Designing a nanobody against a BON domain-containing protein

The target is a BON domain-containing protein from Actinoplanes missouriensis, possibly one domain of it: MRLTLASIAAAGEAITGNDAEEMISSIRAAFAAESEIEHVSVRIRTGFIAVGIFTVAAETARTNSCIRGVLERLGFANYSIRNVPLPEVVLEENSR

The starting nanobody, numbered sequentially along its chain, is: QVQLQESGGGLVQAGGSLKLSCTASGLTEDTILTGWFRQIARKKREFVASIFVDDGTTNYLDSVKGRFIISRDDAKNTLYLQMNSLKPEDTAVYYCAALTLLPTESSVNWYIYWGQGTQVTVSS

Co-folded model of the target and the binder:
């Protein structure tokens, strides 16, 4: 299992209440349609949306292409993607 | 600050059972995943089991699937690992872990908090 982190730059205002839950549900549903994806965790913050995507072990390029496709179909154009291999995580990474 | 403390390790005969506990403090809404890793002598720390905080979805290392059961008690902020049908190759230091988002103004980072570890020794 592999973790990929997506950070979506949110334009405009903070999303709260029912709008936030609708956004989270929409993102989860779009990723759940992809067979390679085991789990999606979504957190909405001021200025960005954090998405943790957990996949079956596959090539990084294939996983990133799948995630880009989902994010673009949802209408997100300003995002970053970073892969995090869980078995190789070192204590207190310098990335703080 | 996240703090994790394991307990319940010890010496057990092959085929036996142990239940590990991990008491957590300082967890936030940014904690996504909690789980167990183990370090077998002279090897890298390997994933054992995880449970997602938001929906309770579990994942297991293939070699422990069907023998180990991860669970959480949210009221006690405690993570458990029930280990059944233990084998000598399960001998390791077991670590509790919490995966947390650490958002910054310029990027989003992930950080893993670790416990001190608890020794599990399975004798043949």
């Amino acid at each position: 299992m592999r973790l990929t982190l997506a950070s979506i730059a949110a334009a405009g205002e903070a999303i709260t209440g029912n709008d936030a839950e609708e956004m989270i549900s929409s993102i989860r549903a779009a990723f759940a349609a992809e067979s390679e994806i085991e789990h999606v965790s979504v957190r909405i913050r001021t200025g960005f949306i954090a998405v943790g995507i957990f996949t079956v072990a596959a090539e990084t390029a294939r996983t990133n292409s799948c995630i880009r496709g989902v994010l673009e179909r949802l209408g997100f154009a300003n995002y970053s993607i970073r892969n995090v291999p869980l078995p190789e995580v070192v204590l207190e990474e310098n990335s703080r | 600050q996240v703090q994790l403390q394991e307990s319940g390790g010890g010496l057990v005969q092959a085929g036996g059972s142990l239940k590990l506990s991990c008491t957590a403090s300082g967890l936030t809404e940014d904690t996504i995943l909690t789980g167990w890793f183990r370090q077998i002598a002279r090897k890298k720390r390997e994933f054992v089991a995880s449970i997602f905080v938001d929906d309770g979805t579990t994942n297991y290392l293939d070699s422990v699937k069907g023998r180990f059961i991860i669970s959480r008690d949210d009221a006690k902020n405690t993570l458990y690992l029930q280990m059944n049908s233990l084998k000598p190759e399960d001998t390791a230091v077991y670590y509790c872990a919490a995966l947390t988002l650490l958002p910054t103004e310029s990027s989003v980072n992930w950080y893993i908090y670790w416990g001190q570890g608890t020794q599990v020794t399975v004798s043949s």

All structures here, and all verdicts on whether binding rises, falls or holds, are computed rather than measured.

1. What happens if the binder takes N59Y/I112P, in CDR2 and CDR3? It scores level with the starting design, which remains the reference, the best design so far. Y59 keeps the asparagine's contact with target M1 and also reaches target E38, hydrogen bonding to its backbone. P112, like the isoleucine, only grazes the target. Elsewhere binder W110 gains target F54 while binder P103 loses target F48, so gains and losses may cancel.

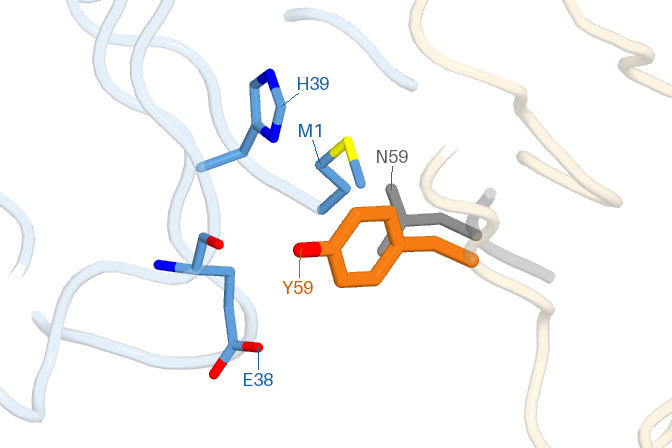
N59Y beside target M1, E38 and H39, with the old side chain gray, the new one orange and target residues blue. Dashes in these pictures mark polar contacts in a single prediction; only those that persist from model to model count as bonds in the text.

2. How does F52L, a CDR2 replacement that removes an aromatic ring, affect the design? Predicted binding is about the same, and the reference stays. Leucine lies against target H39 and F54 as phenylalanine does, suggesting that this patch accepts a hydrophobic side chain without a ring. Binder D54 gains a salt bridge to target R43, while binder K44 loses one to target E88.

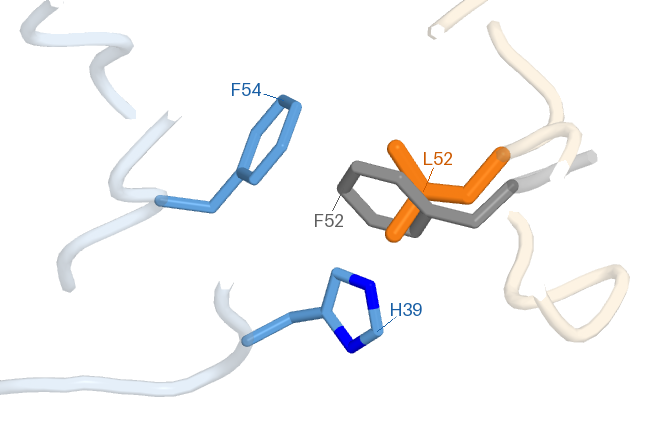
F52L with target H39 and F54.

3. What about F52M/W110Y/I112V, spanning CDR2 and CDR3? This trial scores on a par with the reference and is not carried forward. Methionine also covers target H39 and F54. Y110 retains the tryptophan's contact with target L5 and adds target R82, V84 and V89, and V112 settles against that same V89. Touching more residues evidently need not improve the prediction.

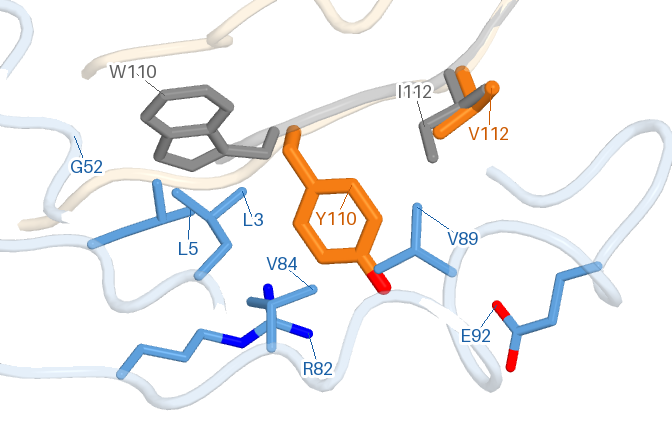
W110Y/I112V among target L5, R82, V84 and V89.

4. Does it matter if L101Q puts a polar amide into CDR3? The variant is predicted to bind more weakly, so leucine stays. In the reference, L101 rests against target L5. The variant cannot be placed on the target reliably, so its contacts are unknown, but glutamine is plausibly a poor partner for that nonpolar side chain.

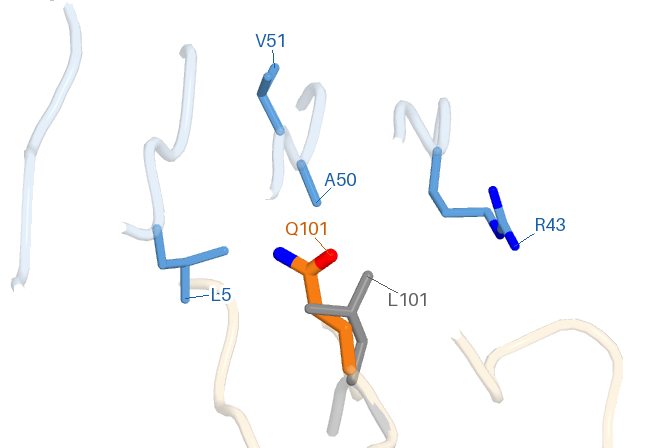
L101Q laid onto the earlier design's pose, near target L5, R43, A50 and V51.

5. What follows when D54S removes a negative charge from CDR2? The prediction hardly moves, and the reference is unchanged. D54 forms a salt bridge with target R28 and hydrogen bonds with target H39 and S41, whereas serine merely brushes that histidine. The contacts do not explain this tolerance, although polar bonds often return little more than the cost of displacing water.

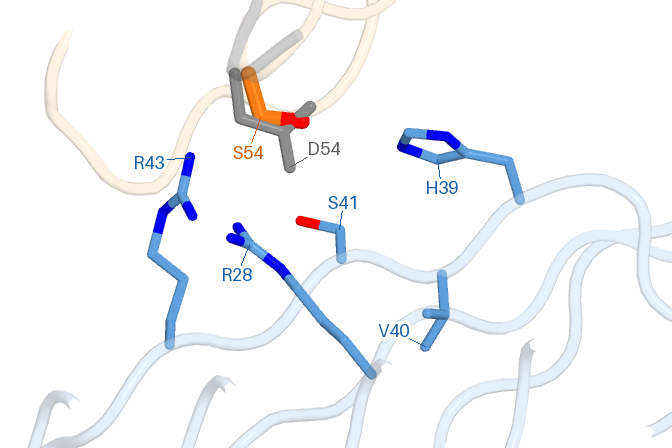
D54S with target R28, H39, S41 and R43.

6. And if T57K adds a positive charge to CDR2? The design scores above the reference and takes its place. Threonine only skims target H39, but lysine reaches target E38, forming a salt bridge and a hydrogen bond to its backbone. This charge pairing is the likely benefit. The pose also shifts, with binder D54 gaining a salt bridge to target R43 and binder K44 parting from target E88.

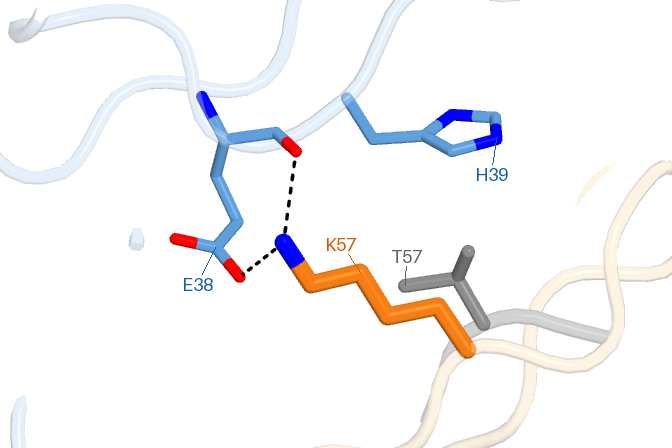
T57K beside target E38 and H39.

7. With K57 in place, what does W110Y/I112T do in CDR3? Predicted binding holds steady, and neither replacement is kept. Tyrosine sits against target L5 and V84 just as tryptophan does, so either ring seems to serve. Neither isoleucine nor threonine at binder position 112 makes lasting contact.

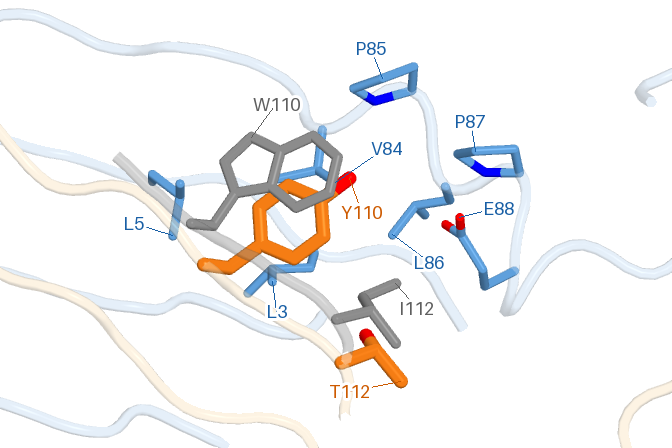
W110Y/I112T near target L5, V84, P85 and L86.

8. How does CDR2 respond to D54R/K57N? The variant scores far below the reference and is dropped. Binder position 54 gives up its salt bridge with target R43 and now holds a positive charge close to target R28. N57 keeps the hydrogen bond to the backbone of target E38 but loses the salt bridge, and the pose shifts. Repulsion and lost charge pairs probably both contribute, though this trial cannot separate them.

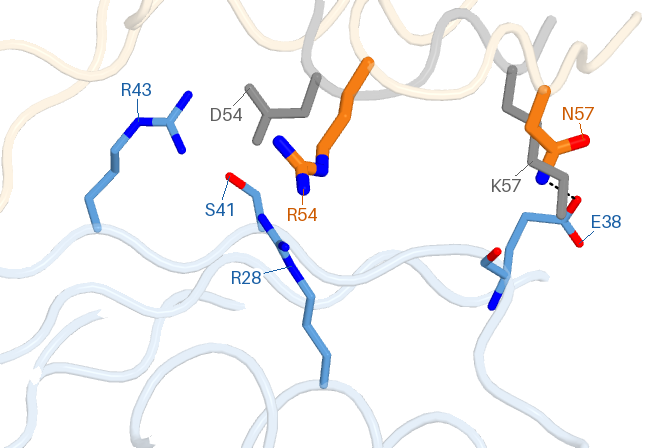
D54R/K57N with target R28, E38, S41 and R43.

9. What comes of L101W, a larger hydrophobic side chain in CDR3? Weaker binding is predicted, and leucine is retained. In the current reference, L101 lightly touches target L5 and R43. Tryptophan presses against both and against target S41, A50, V51 and G52, hydrogen bonding to the serine. However, the binder shifts, its D54 losing the salt bridge to target R43 and its F37 leaving target V89. Making room for the ring may cost more than the ring contributes.

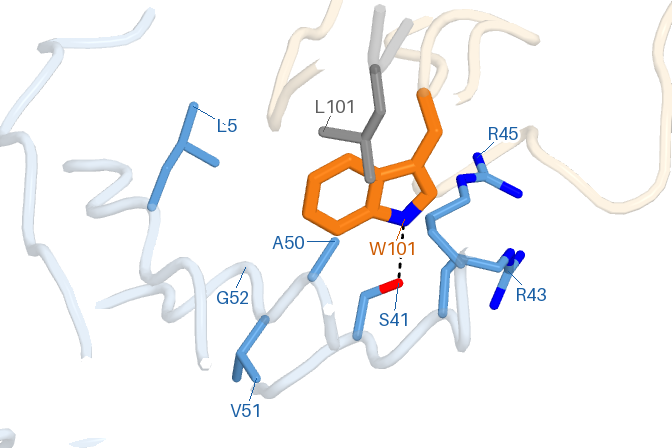
L101W among target L5, S41, R43, A50, V51 and G52.

10. What if E29Q/D55N turns acids in CDR1 and CDR2 into amides? The pair scores below the reference and is set aside. Binder residue 29 keeps its backbone hydrogen bond to target R43, and residue 55 still hydrogen bonds to target H39, so the contacts offer no explanation. One possibility is that less negative charge means less attraction to the target's arginines.

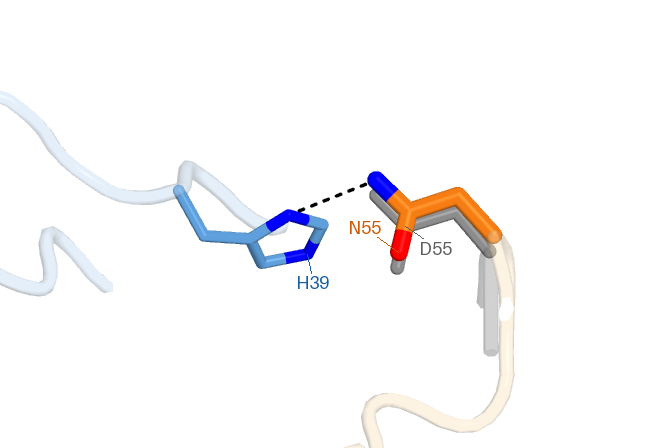
D55N beside target H39.

11. Does shortening a CDR1 acid with E29D make a difference? The variant is predicted to bind more tightly and becomes the reference. D29 preserves the backbone hydrogen bond to target R43 and adds a salt bridge to target R45, so the shorter side chain seems to position its charge better. Binder F37, L101 and P103 also gain contact with target P87, L5 and A50, respectively.

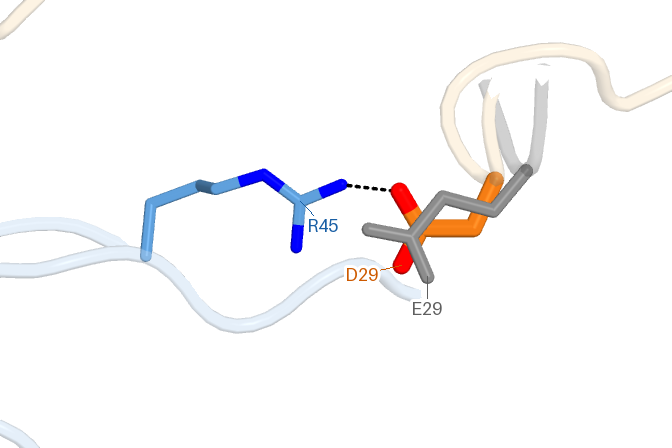
E29D beside target R45.

12. Where does F52I/P103F lead, taking an aromatic ring from CDR2 and adding one to CDR3? It scores above the reference, and both replacements are carried forward. I52 maintains contact with target H39 and F54. F103 keeps the proline's partners, target F48 and A50, and extends to target R43 and R45, while the pose shifts. An aromatic face pairs well with both arginine and phenylalanine, but neither replacement is tested alone.

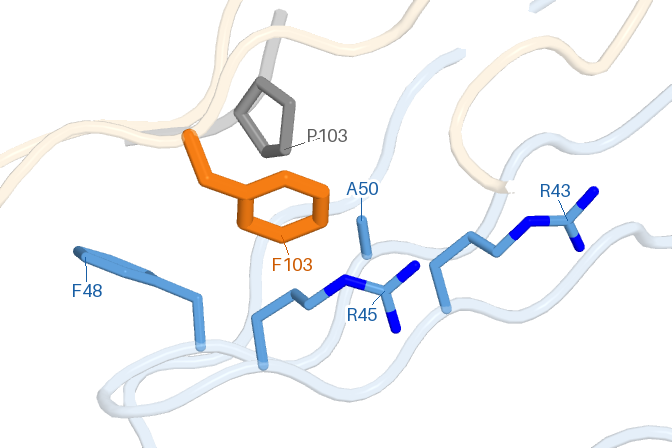
P103F with target R43, R45, F48 and A50.

13. What is the effect of D30F/N109I, which makes CDR1 and CDR3 more hydrophobic? Binding is predicted to be much weaker, so the reference stands. D30's salt bridge with target R45 gives way to a ring lying against target R43, and neighbouring binder D29 loses its salt bridges to both arginines. I109 cannot reproduce the asparagine's hydrogen bond to target R82. Together, the replacements appear to deprive these arginines of polar partners.

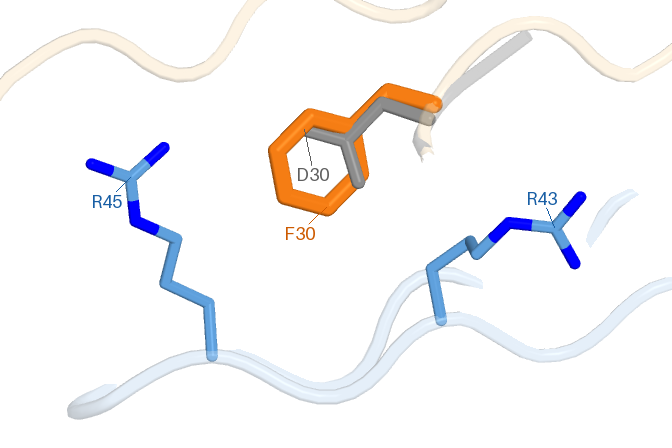
D30F beside target R43 and R45.

14. How does D29Y/N59V/F103I, with a replacement in each CDR, compare? It falls far below the reference and is discarded. Y29 retains the backbone hydrogen bond to target R43 and leans on that residue, but the salt bridges to target R43 and R45 vanish. V59 touches target M1 as asparagine does. I103 keeps target R43, R45 and F48 but misses target A50. Lost charge and reduced coverage are both plausible causes.

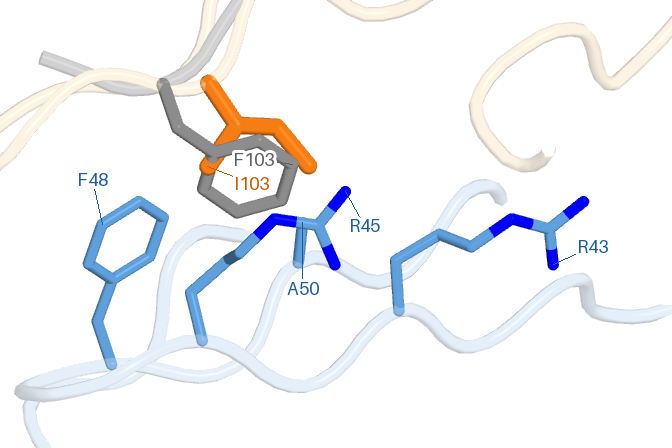
F103I with target R43, R45, F48 and A50.

15. What should we expect from S50T/D55N/S107A, a conservative set in CDR2 and CDR3? Tighter binding is predicted, and this becomes the reference. Before and after, binder position 50 grazes target M1, position 107 grazes target F48, and position 55 lies against target H39 and hydrogen bonds to it. Binder V108 gains target A50, but the contacts otherwise leave the improvement unexplained. Since D55N is accommodated here, E29Q looks the likelier liability in trial 10, although the backgrounds differ.

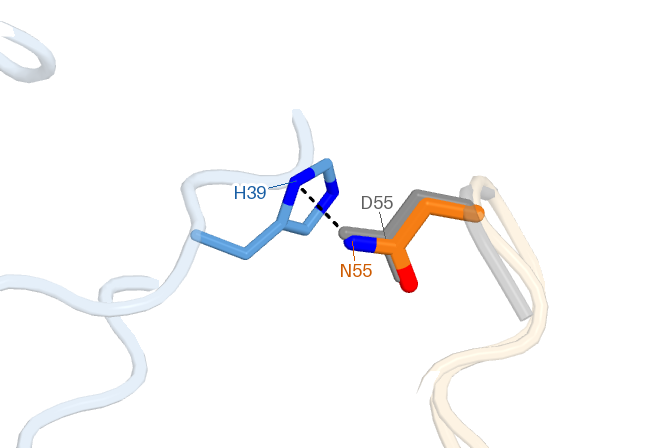
D55N next to target H39.

16. What happens when CDR3 takes L99A/E105Y/I112F? The design scores far below the reference and is not kept. Alanine loses the leucine's contact with target L3, and Y105 finds no stable partner where glutamate brushes target F48. F112 rests on target V84 and L86, engaging more than isoleucine does. Binder I32, F103 and W110 also lose target L3, R43 and R82, respectively. A gap left at position 99 may contribute, but its effect is not isolated.

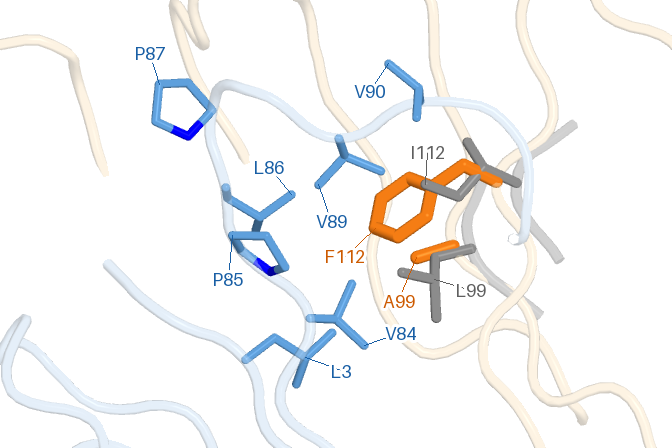
L99A/I112F near target L3, V84, P85 and L86.

17. And T50Q/F103L, in CDR2 and CDR3? This variant is predicted to bind much more weakly, leaving the reference in place. Q50 makes fuller contact with target M1 than threonine does, while L103 holds target R45 and F48 but loses target R43 and A50. Binder T31 and L101 also lose their contacts with target R43. As in trial 14, an aliphatic side chain covers less than F103, though again another replacement could share the blame.

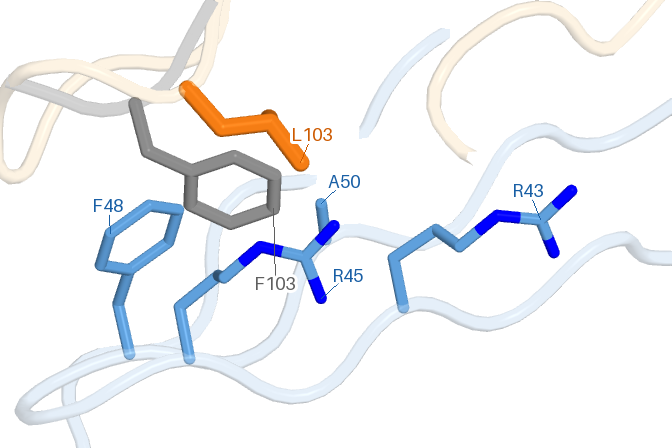
F103L with target R43, R45, F48 and A50.

The best design overall comes from trial 15 and carries E29D/S50T/F52I/D55N/T57K/P103F/S107A. It scores far above the starting design, and its interface is modelled with confidence: QVQLQESGGGLVQAGGSLKLSCTASGLTDDTILTGWFRQIARKKREFVATIIVDNGKTNYLDSVKGRFIISRDDAKNTLYLQMNSLKPEDTAVYYCAALTLLFTESAVNWYIYWGQGTQVTVSS

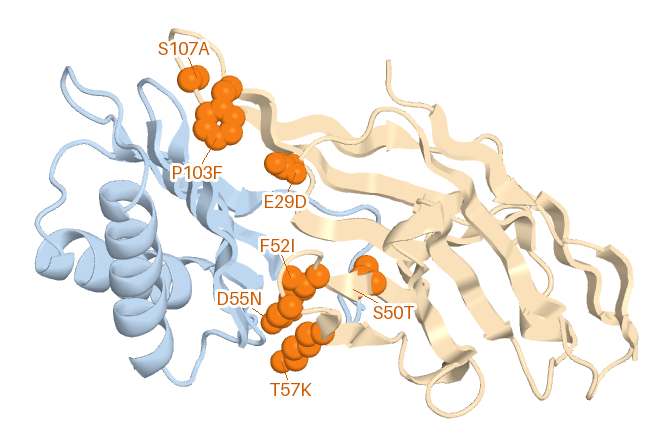
The final complex, with the target pale blue, the binder pale orange and side chains that differ from the start as orange spheres.

What, then, does this target want from a binder? The predictions favor matched charges: aspartates at binder positions 29 and 30 near target R43 and R45, and lysine at 57 opposite target E38. In the final model D30 supplies the salt bridge to target R45, while D29 and T31 hold target R43 through backbone hydrogen bonds. Binder position 54 accepts aspartate or serine, and asparagines at 55 and 109 offer hydrogen bonds to target H39 and R82.

Along the target's strands, the predictions favor hydrophobic side chains of suitable size. Binder I32 and L99 meet target L3, leucine at 101 meets target L5, and phenylalanine at 103 spans target R43, R45, F48 and A50. There is more latitude at binder position 52, which takes several hydrophobic residues, at 110, which takes tryptophan or tyrosine, and at the peripheral 112.

The predictions argue against glutamine or tryptophan at binder position 101. With less certainty, because the replacements come in combinations, they also discourage arginine at 54, removing the acids at 29 and 30 or the amide at 109, and shrinking 99 or 103. Extra contact alone is a poor guide to predicted affinity here, especially when it comes at the expense of existing charge pairs.